The target is a PrcB family protein, a protease complex subunit from Flavobacteriaceae, and the sequence used here may be just one domain of it. Its binding site is made mostly of loops, bordered by short pieces of strand and helix.

The target sequence: MKNLIYLVLSLFVLTACSNDDNDVIANDVQFTTVGKNTLHGGENIPQSNFVFNNETDWNNFLIQVNAINDVSGTFNETEIDFTAFTVIAVVDEVKTSGSQISIINVMENTNNIQIAKELTIYSTTVISQPFHIIKIPKTNKPIIFN

The starting design, a helical minibinder of 84 residues: QDFKEQIEELIEEIEEEDDDDEEYQELLAFLKKLLKDFEKVEAEKEESDEDSEEELEEEEEFLEGQFKYYKKRFKKLMKKKESQ

Structure prediction before any mutation:
Amino acid sequence: MKNLIYLVLSLFVLTACSNDDNDVIANDVQFTTVGKNTLHGGENIPQSNFVFNNETDWNNFLIQVNAINDVSGTFNETEIDFTAFTVIAVVDEVKTSGSQISIINVMENTNNIQIAKELTIYSTTVISQPFHIIKIPKTNKPIIFN
Amino acid sequence: QDFKEQIEELIEEIEEEDDDDEEYQELLAFLKKLLKDFEKVEAEKEESDEDSEEELEEEEEFLEGQFKYYKKRFKKLMKKKESQ
């Protein structure tokens, strides 16, 4: 029945943001934003996804993002306890307009962790290279970026 | 003080500095583009329906974040050049 499916889909669009059930239930991973902003675009960082499980790789990344502007100066924190946390960074490509990238969901499965992200492009003309950096509880599972 | 006025004041402050400084000229070009974007978003908000106002506010917040970011960069550059 099309109307019944539409009502169920409406409810699933409300709960689908079905990530809403994931946000409330044990399959969701709570995450904290470490930093969310834009790079200058000349730092020579390509579109990339990063997983940091140690201080050395994290500090080397901070050196890269700080090549032009004091980018990490806008972060909520820069010293991370890697015995308790894993850091995940999504860095998009350079845009010719204002933009934002958001990690919208972190879902833990039996054999992996899946990251969902969303890009928003604004009509403004400033150049941007958007990023979102989060921390989650320490994990050895493979990270899959969707 | 609104962000548009703050951008204009910062542009004037940078224009009083060394015209040949490449770092200041890069900041100036960015801030002038940022000012145009603020003016565009403000004009669109005056004409907008309630439905589009939320998106324009998100764009404005993005522009404000960009301004704060480059203002901090300018202050750091000034301190660096004064210590030389």

One side of the site is the target loop from Y122 to S128, with G98 and S99 nearby. The other runs from target N66 to T74, and target N37, T38 and H40 complete the surface. The binder meets it with helices 2 and 3. Each variant swaps one or more binder residues in the working design, meaning the best design so far, and is compared with it. Every structure and binding outcome here is a prediction, with no measured affinity behind it.

Variant 1, K33T+Y69N, is predicted to bind better. On helix 2, binder K33 lay against target T125 and V126, and the shorter threonine retains V126. On helix 3, binder Y69 rested on target N69, V71 and T74, whereas asparagine forms a hydrogen bond with target N37. Binder Q66 also gains a hydrogen bond to the backbone of target I127, while binder K40 loses one to that of target S123. A small amide may suit this polar patch more than a bulky ring, though either swap could be responsible. Both enter the working design.

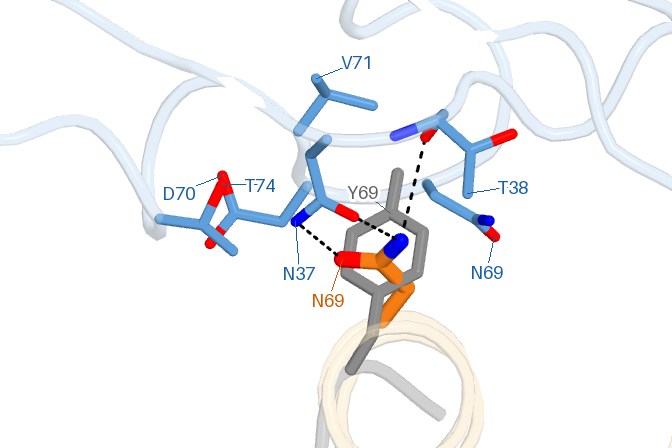
Y69N beside target N37, T38, N69, V71 and T74, with the old side chain gray, the new one orange and target residues blue. Dashes in these pictures mark polar contacts in a single prediction; the text goes by what most predictions agree on, which may be fewer bonds.

Variant 2 makes the swaps K4I+K72N, and predicted binding improves. Position 4, on helix 1, has no steady contact with the target before or after. Binder K72 only grazed target D70, G73 and T74, and asparagine still grazes D70 and T74. The contacts do not explain the gain. Both swaps are carried forward.

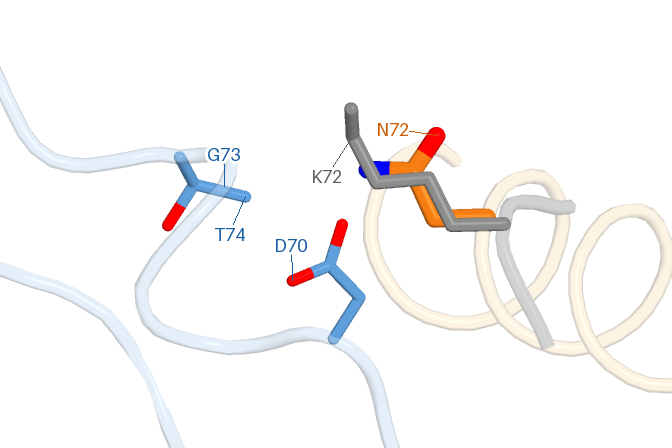
K72N with target D70, G73 and T74.

With E26K+E59D+F62L+L63V, variant 3 is predicted to bind far worse. It has no reliable placement on the target, so only the old contacts can be read. Binder E26 brushed target H40, binder E59 lay on target Y122, and binder L63 on target T124. Binder F62 spread across target G98, S99, Y122, V126 and S128. Shortening three neighbors on helix 3 could leave that loop poorly covered, but the charge reversal at 26 could matter as well. The working design stays as it is.

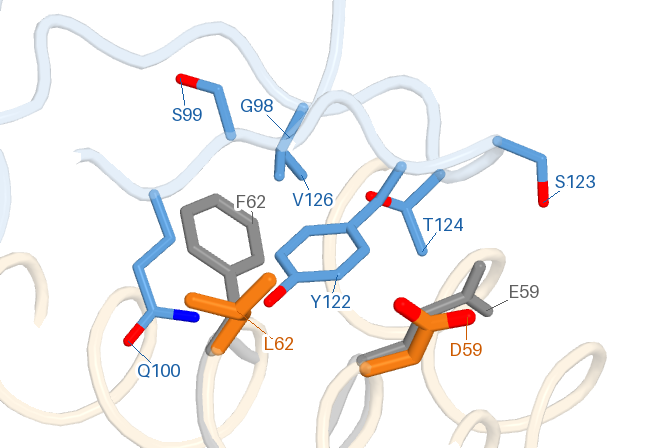
F62L and E59D, with the variant laid onto the earlier pose, near target G98, S99, Y122, T124 and V126.

Variant 4 is E26L alone, and the prediction is much worse binding. Again no dependable pose emerges. Leucine removes a negative charge from helix 2 beside target H40, but the glutamate made so little contact there that the size of the loss is unexplained. E26 is retained.

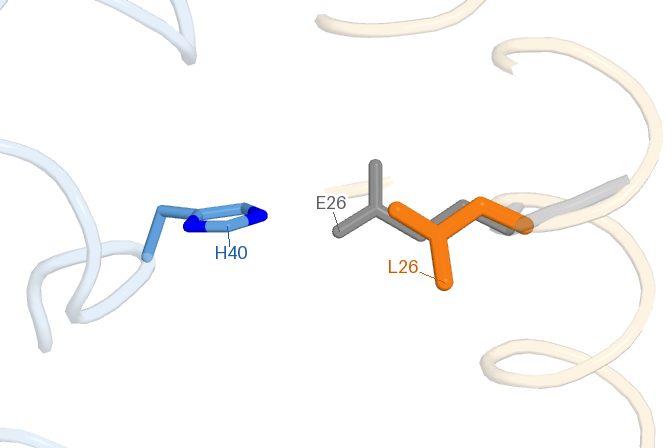
E26L, with the variant laid onto the earlier pose, beside target H40.

Variant 5, L34M, is predicted to bind worse. Binder L34 on helix 2 sat against target V126, and methionine finds no steady partner. Binder F62 also leaves V126, and binder Q66 stops resting on target T38. New hydrogen bonds, from binder E59 to the backbone of target S123 and T124 and from the backbone of binder G65 to target N37, do not make up the difference. Branched leucine probably fits the valine more snugly than a flexible methionine does, and it stays.

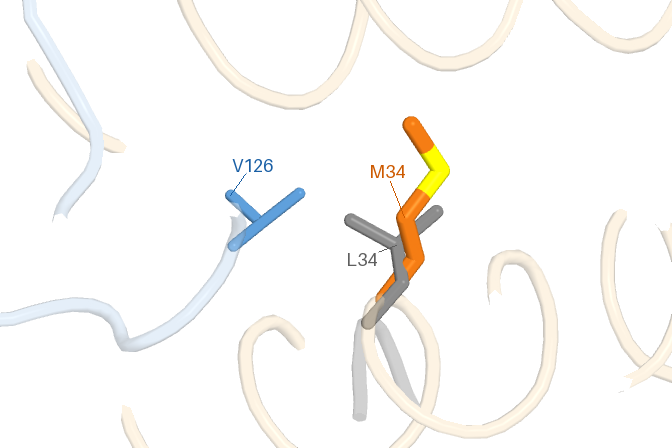
L34M next to target V126.

For variant 6, E59I, the prediction is better binding. Both the old and the new side chain lie against target Y122, but isoleucine offers the ring a wholly nonpolar surface, which plausibly costs less to bury than a carboxylate. Next door, binder E58 gains a hydrogen bond to the same tyrosine. The gain comes even though binder F62 lets go of target S99 and binder L63 of target T124. I59 joins the working design.

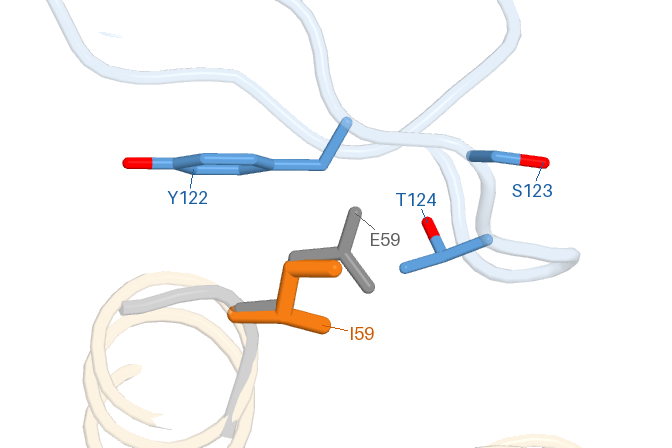
E59I with target Y122, S123 and T124.

Variant 7, D2P+E82A, leaves predicted binding about the same. The two positions lie near the ends of the binder, one in a loop and one on helix 3, and neither engages the target before or after. Neither swap is kept.

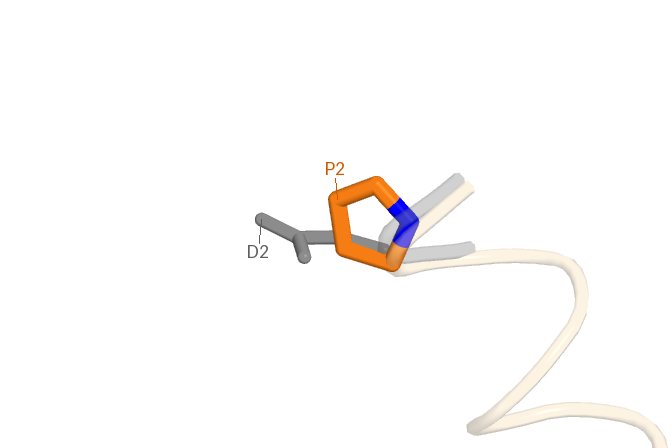
D2P, with no target residue close enough to be drawn.

Variant 8 combines F62D+Y70F+R73Y+K76N and is predicted to bind worse. The binder adopts a different pose. Its F62 covered target G98, Y122, T124, V126 and S128, while aspartate holds on to nothing. Binder Y70 only skimmed target H40 and N69, and phenylalanine now meets target I127. Position 73 moves from target I68 and N69 to G41 and V94. Position 76 trades hydrogen bonds with the backbone of target N66 and I68 for one with that of G42, and leans on target N44. Replacing a large ring with a small charge is a likely cause, but it is not isolated here. All four swaps are dropped.

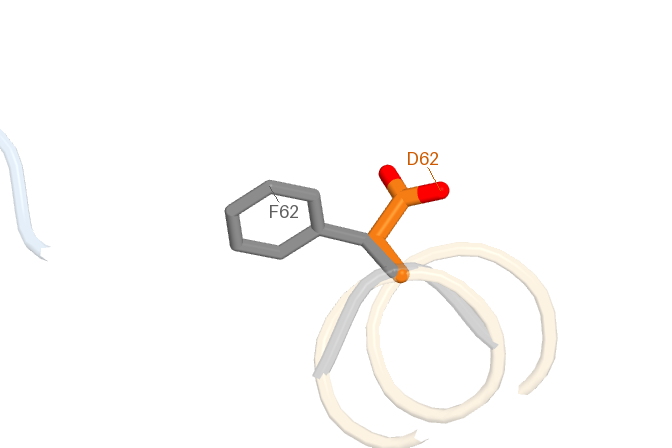
F62D, with the old binder laid onto the new pose and no target residue near enough to draw.

Predicted binding is far worse for variant 9, N69D. Binder N69 formed hydrogen bonds with target N37 and the backbone of target T38, and aspartate keeps only the bond to N37. The hydrogen bonds from binder E58 to target Y122 and from binder K76 to the backbone of target I68 also go. The two side chains are nearly the same shape, but asparagine can donate a hydrogen bond, whereas aspartate only accepts them and carries a charge. This spot therefore seems to favor a neutral amide, and the asparagine remains.

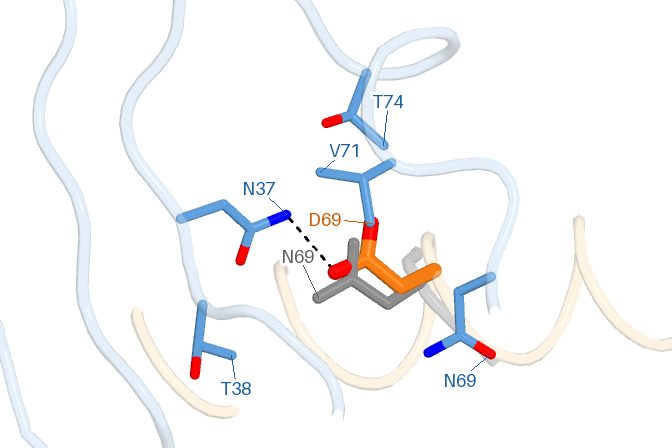
N69D among target N37, T38, N69, V71 and T74.

Variant 10, Q6Y+Q66M, is predicted to bind much worse. Position 6 on helix 1 makes no lasting contact in either form. Binder Q66 rested on target T38 and bonded to the backbone of target I127, and methionine, lacking the amide, does neither. The pose shifts, taking binder L34 and F62 off target V126 and binder R73 off target N69. Q66 may help hold helix 3 in register, although the swap at 6 cannot be ruled out. Neither is adopted.

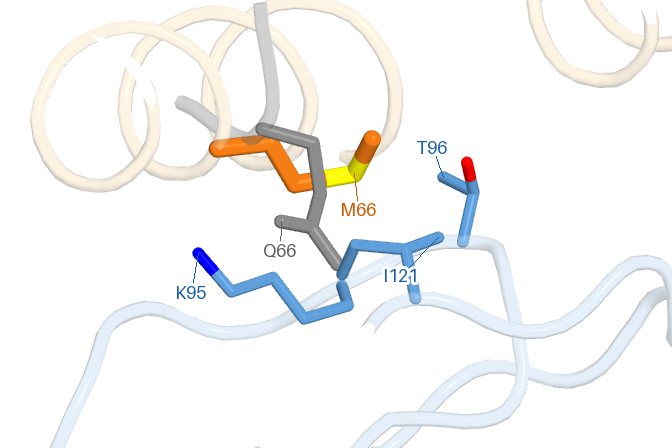
Q66M, with the old binder laid onto the new pose, near target K95, T96 and I121.

Variant 11 pairs L34M+R73E, and predicted binding falls sharply. This time methionine does reach target V126. Binder R73 lay along target I68 and N69, which the shorter glutamate hardly reaches, and hydrogen bonds from binder E26 to target H40 and from binder E58 to target Y122 disappear. A negative charge may be unwelcome on a loop that carries target D70. Since L34M was already unfavorable alone, the loss cannot all be assigned to R73E. The working design is unchanged.

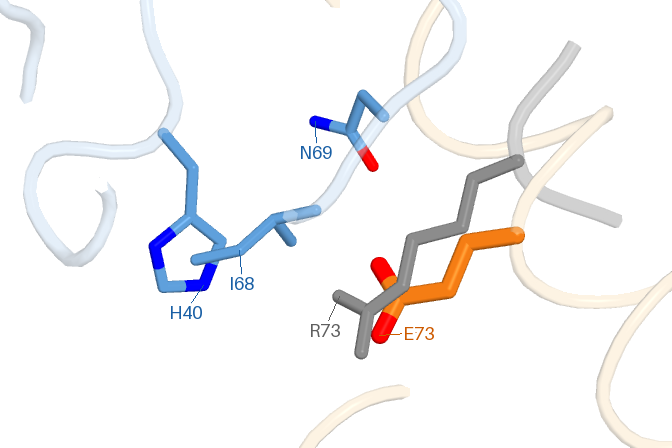
R73E with target H40, I68 and N69.

Variant 12, E9Q+D18G+F30D+K32E, is predicted to bind better. Positions 9, 18 and 32 have no steady target contact in either form, and position 30 only brushes target H40 as phenylalanine or aspartate. The differences appear elsewhere. Binder Q66 now hydrogen-bonds to target T38 instead of simply resting on it, and also reaches target V126, while binder N69 settles against target N69. The hydrogen bonds of binder E26 to target H40 and binder E58 to target Y122 are lost, so neither looks essential. The effect appears indirect, and no single swap can be credited. All four pass into the working design.

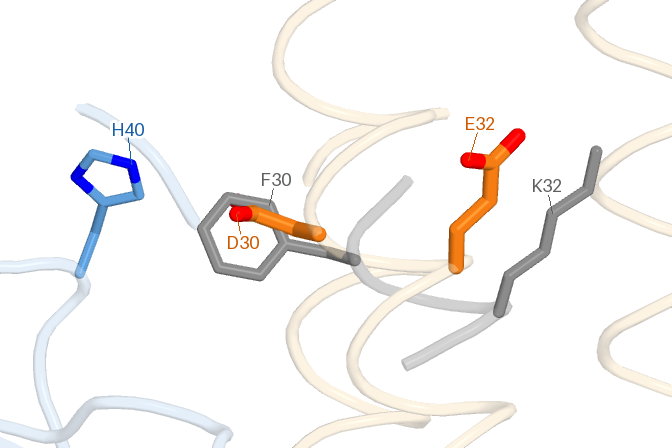
F30D and K32E with target H40.

Variant 13 carries K40L+E58G+Q66L+R73I and is predicted to bind far worse. Position 40 loses its faint contact with target S123, and glycine at 58 scarcely meets target Y122, where the glutamate had rested. Leucine at 66 cannot hydrogen-bond to target T38 and only skims target V126. Isoleucine at 73 stays on target N69, but without arginine's hydrogen bond or its reach to target I68. Binder T33 and L34 lift off the V126 loop. New contacts from binder E61, F62 and G65 to target Q100, T38 and N37, respectively, do not compensate. The missing polar groups at 66 and 73 are plausible contributors, and the set is discarded.

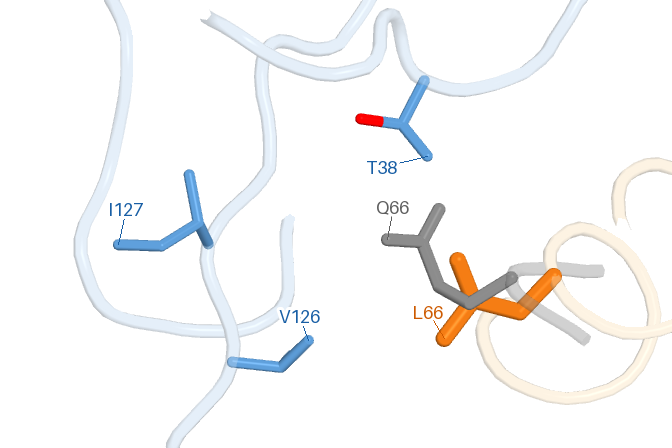
Q66L with target T38, V126 and I127.

Worse binding is predicted for variant 14, K40Q+R73H. Glutamine at 40 gives up the light contact with target S123. Histidine at 73 still lies on target N69 but neither bonds to it nor reaches target I68. Binder K76 moves onto I68, losing its packing against target D70 and its bond to the backbone of target A67. Binder N69 leaves target N69 and gains a hydrogen bond to target T38. Arginine's length and hydrogen-bond donors may be what this loop prefers, though the swaps are not separated. Both are set aside.

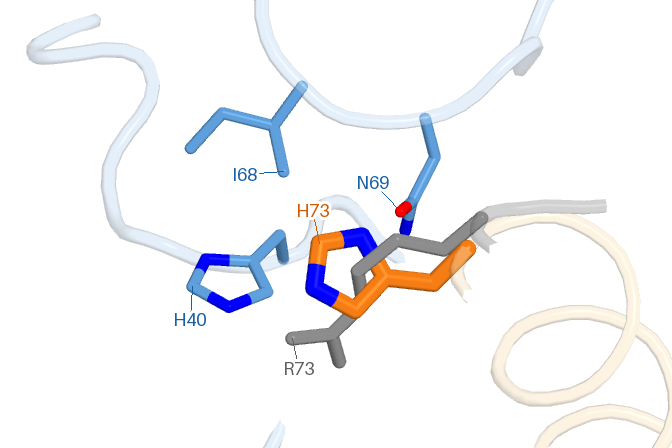
R73H with target H40, I68 and N69.

Variant 15, F62Y+N72R+R73T+K76R, is predicted to bind much worse. Tyrosine at 62 keeps target G98 and Y122 and bonds to the backbone of target S99, but leaves target T124, V126 and S128. Arginine at 72 forms a salt bridge with target D70 and lies on target G73 and T74, while arginine at 76 gives up lysine's bridge to D70 and moves toward target I68 and N69. Threonine at 73 keeps the hydrogen bond to target N69 but loses I68. Binder Q66 loses target T38 and V126. The new polar contacts apparently do not pay for these losses, and none of the swaps is kept.

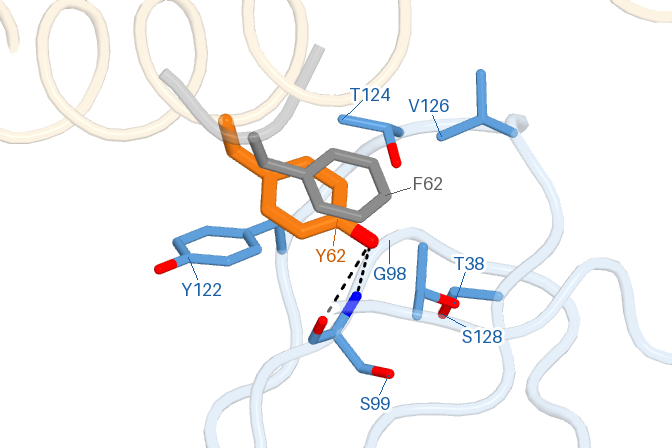
F62Y with target G98, S99, Y122, T124, V126 and S128.

In variant 16, I59L+N69A, predicted binding is far worse. Leucine still lies against target Y122, as isoleucine did. Alanine at 69 cannot hydrogen-bond to target N37 and hardly reaches target N69. Binder Q66 leaves target V126, and binder K76 loses its salt bridge to target D70 and its bond to the backbone of target A67. Loss of the amide is the likelier cause, in keeping with N69D, but I59L is not tested alone. Both swaps are dropped.

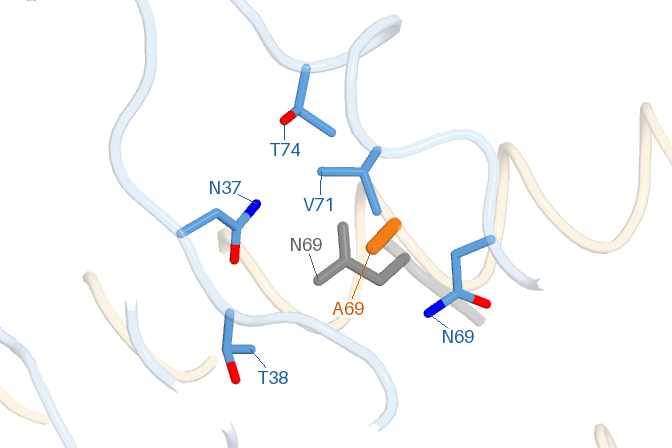
N69A among target N37, T38, N69, V71 and T74.

The best design overall is variant 12, which carries K4I+E9Q+D18G+F30D+K32E+K33T+E59I+Y69N+K72N relative to the start. It is predicted to bind far better than the starting design, and its interface is modelled with confidence.

Its sequence: QDFIEQIEQLIEEIEEEGDDDEEYQELLADLETLLKDFEKVEAEKEESDEDSEEELEEIEEFLEGQFKNYKNRFKKLMKKKESQ

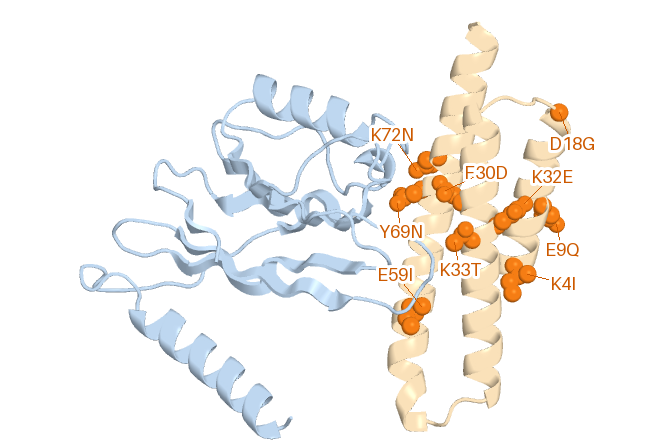
The final complex, with the target pale blue, the binder pale orange and side chains that differ from the start as orange spheres.

The predictions favor a binder that grips the target's Y122 to S128 loop with close nonpolar packing. Binder F62 spreads an aromatic ring across it, L34 and T33 meet target V126, and I59 rests on target Y122 beside binder E58. Binder D37 adds hydrogen bonds to target T125 and the backbone of T125 and V126, though no variant tests it. Farther along helix 3, the preference is polar: neutral amides at binder 66 and 69 for target T38 and N37, then long positive side chains, R73 along target I68 and N69 and K76 at target D70. The evidence for 62, 66, 73 and 76 comes only from combined swaps.

The clearest things to avoid, each predicted to weaken binding on its own, are aspartate at binder 69, methionine at 34 and leucine at 26, the last for reasons the contacts leave unclear. The predictions also caution against nonpolar replacements at 66, shorter side chains at 73, and new polar contacts that come at the expense of packing on target V126.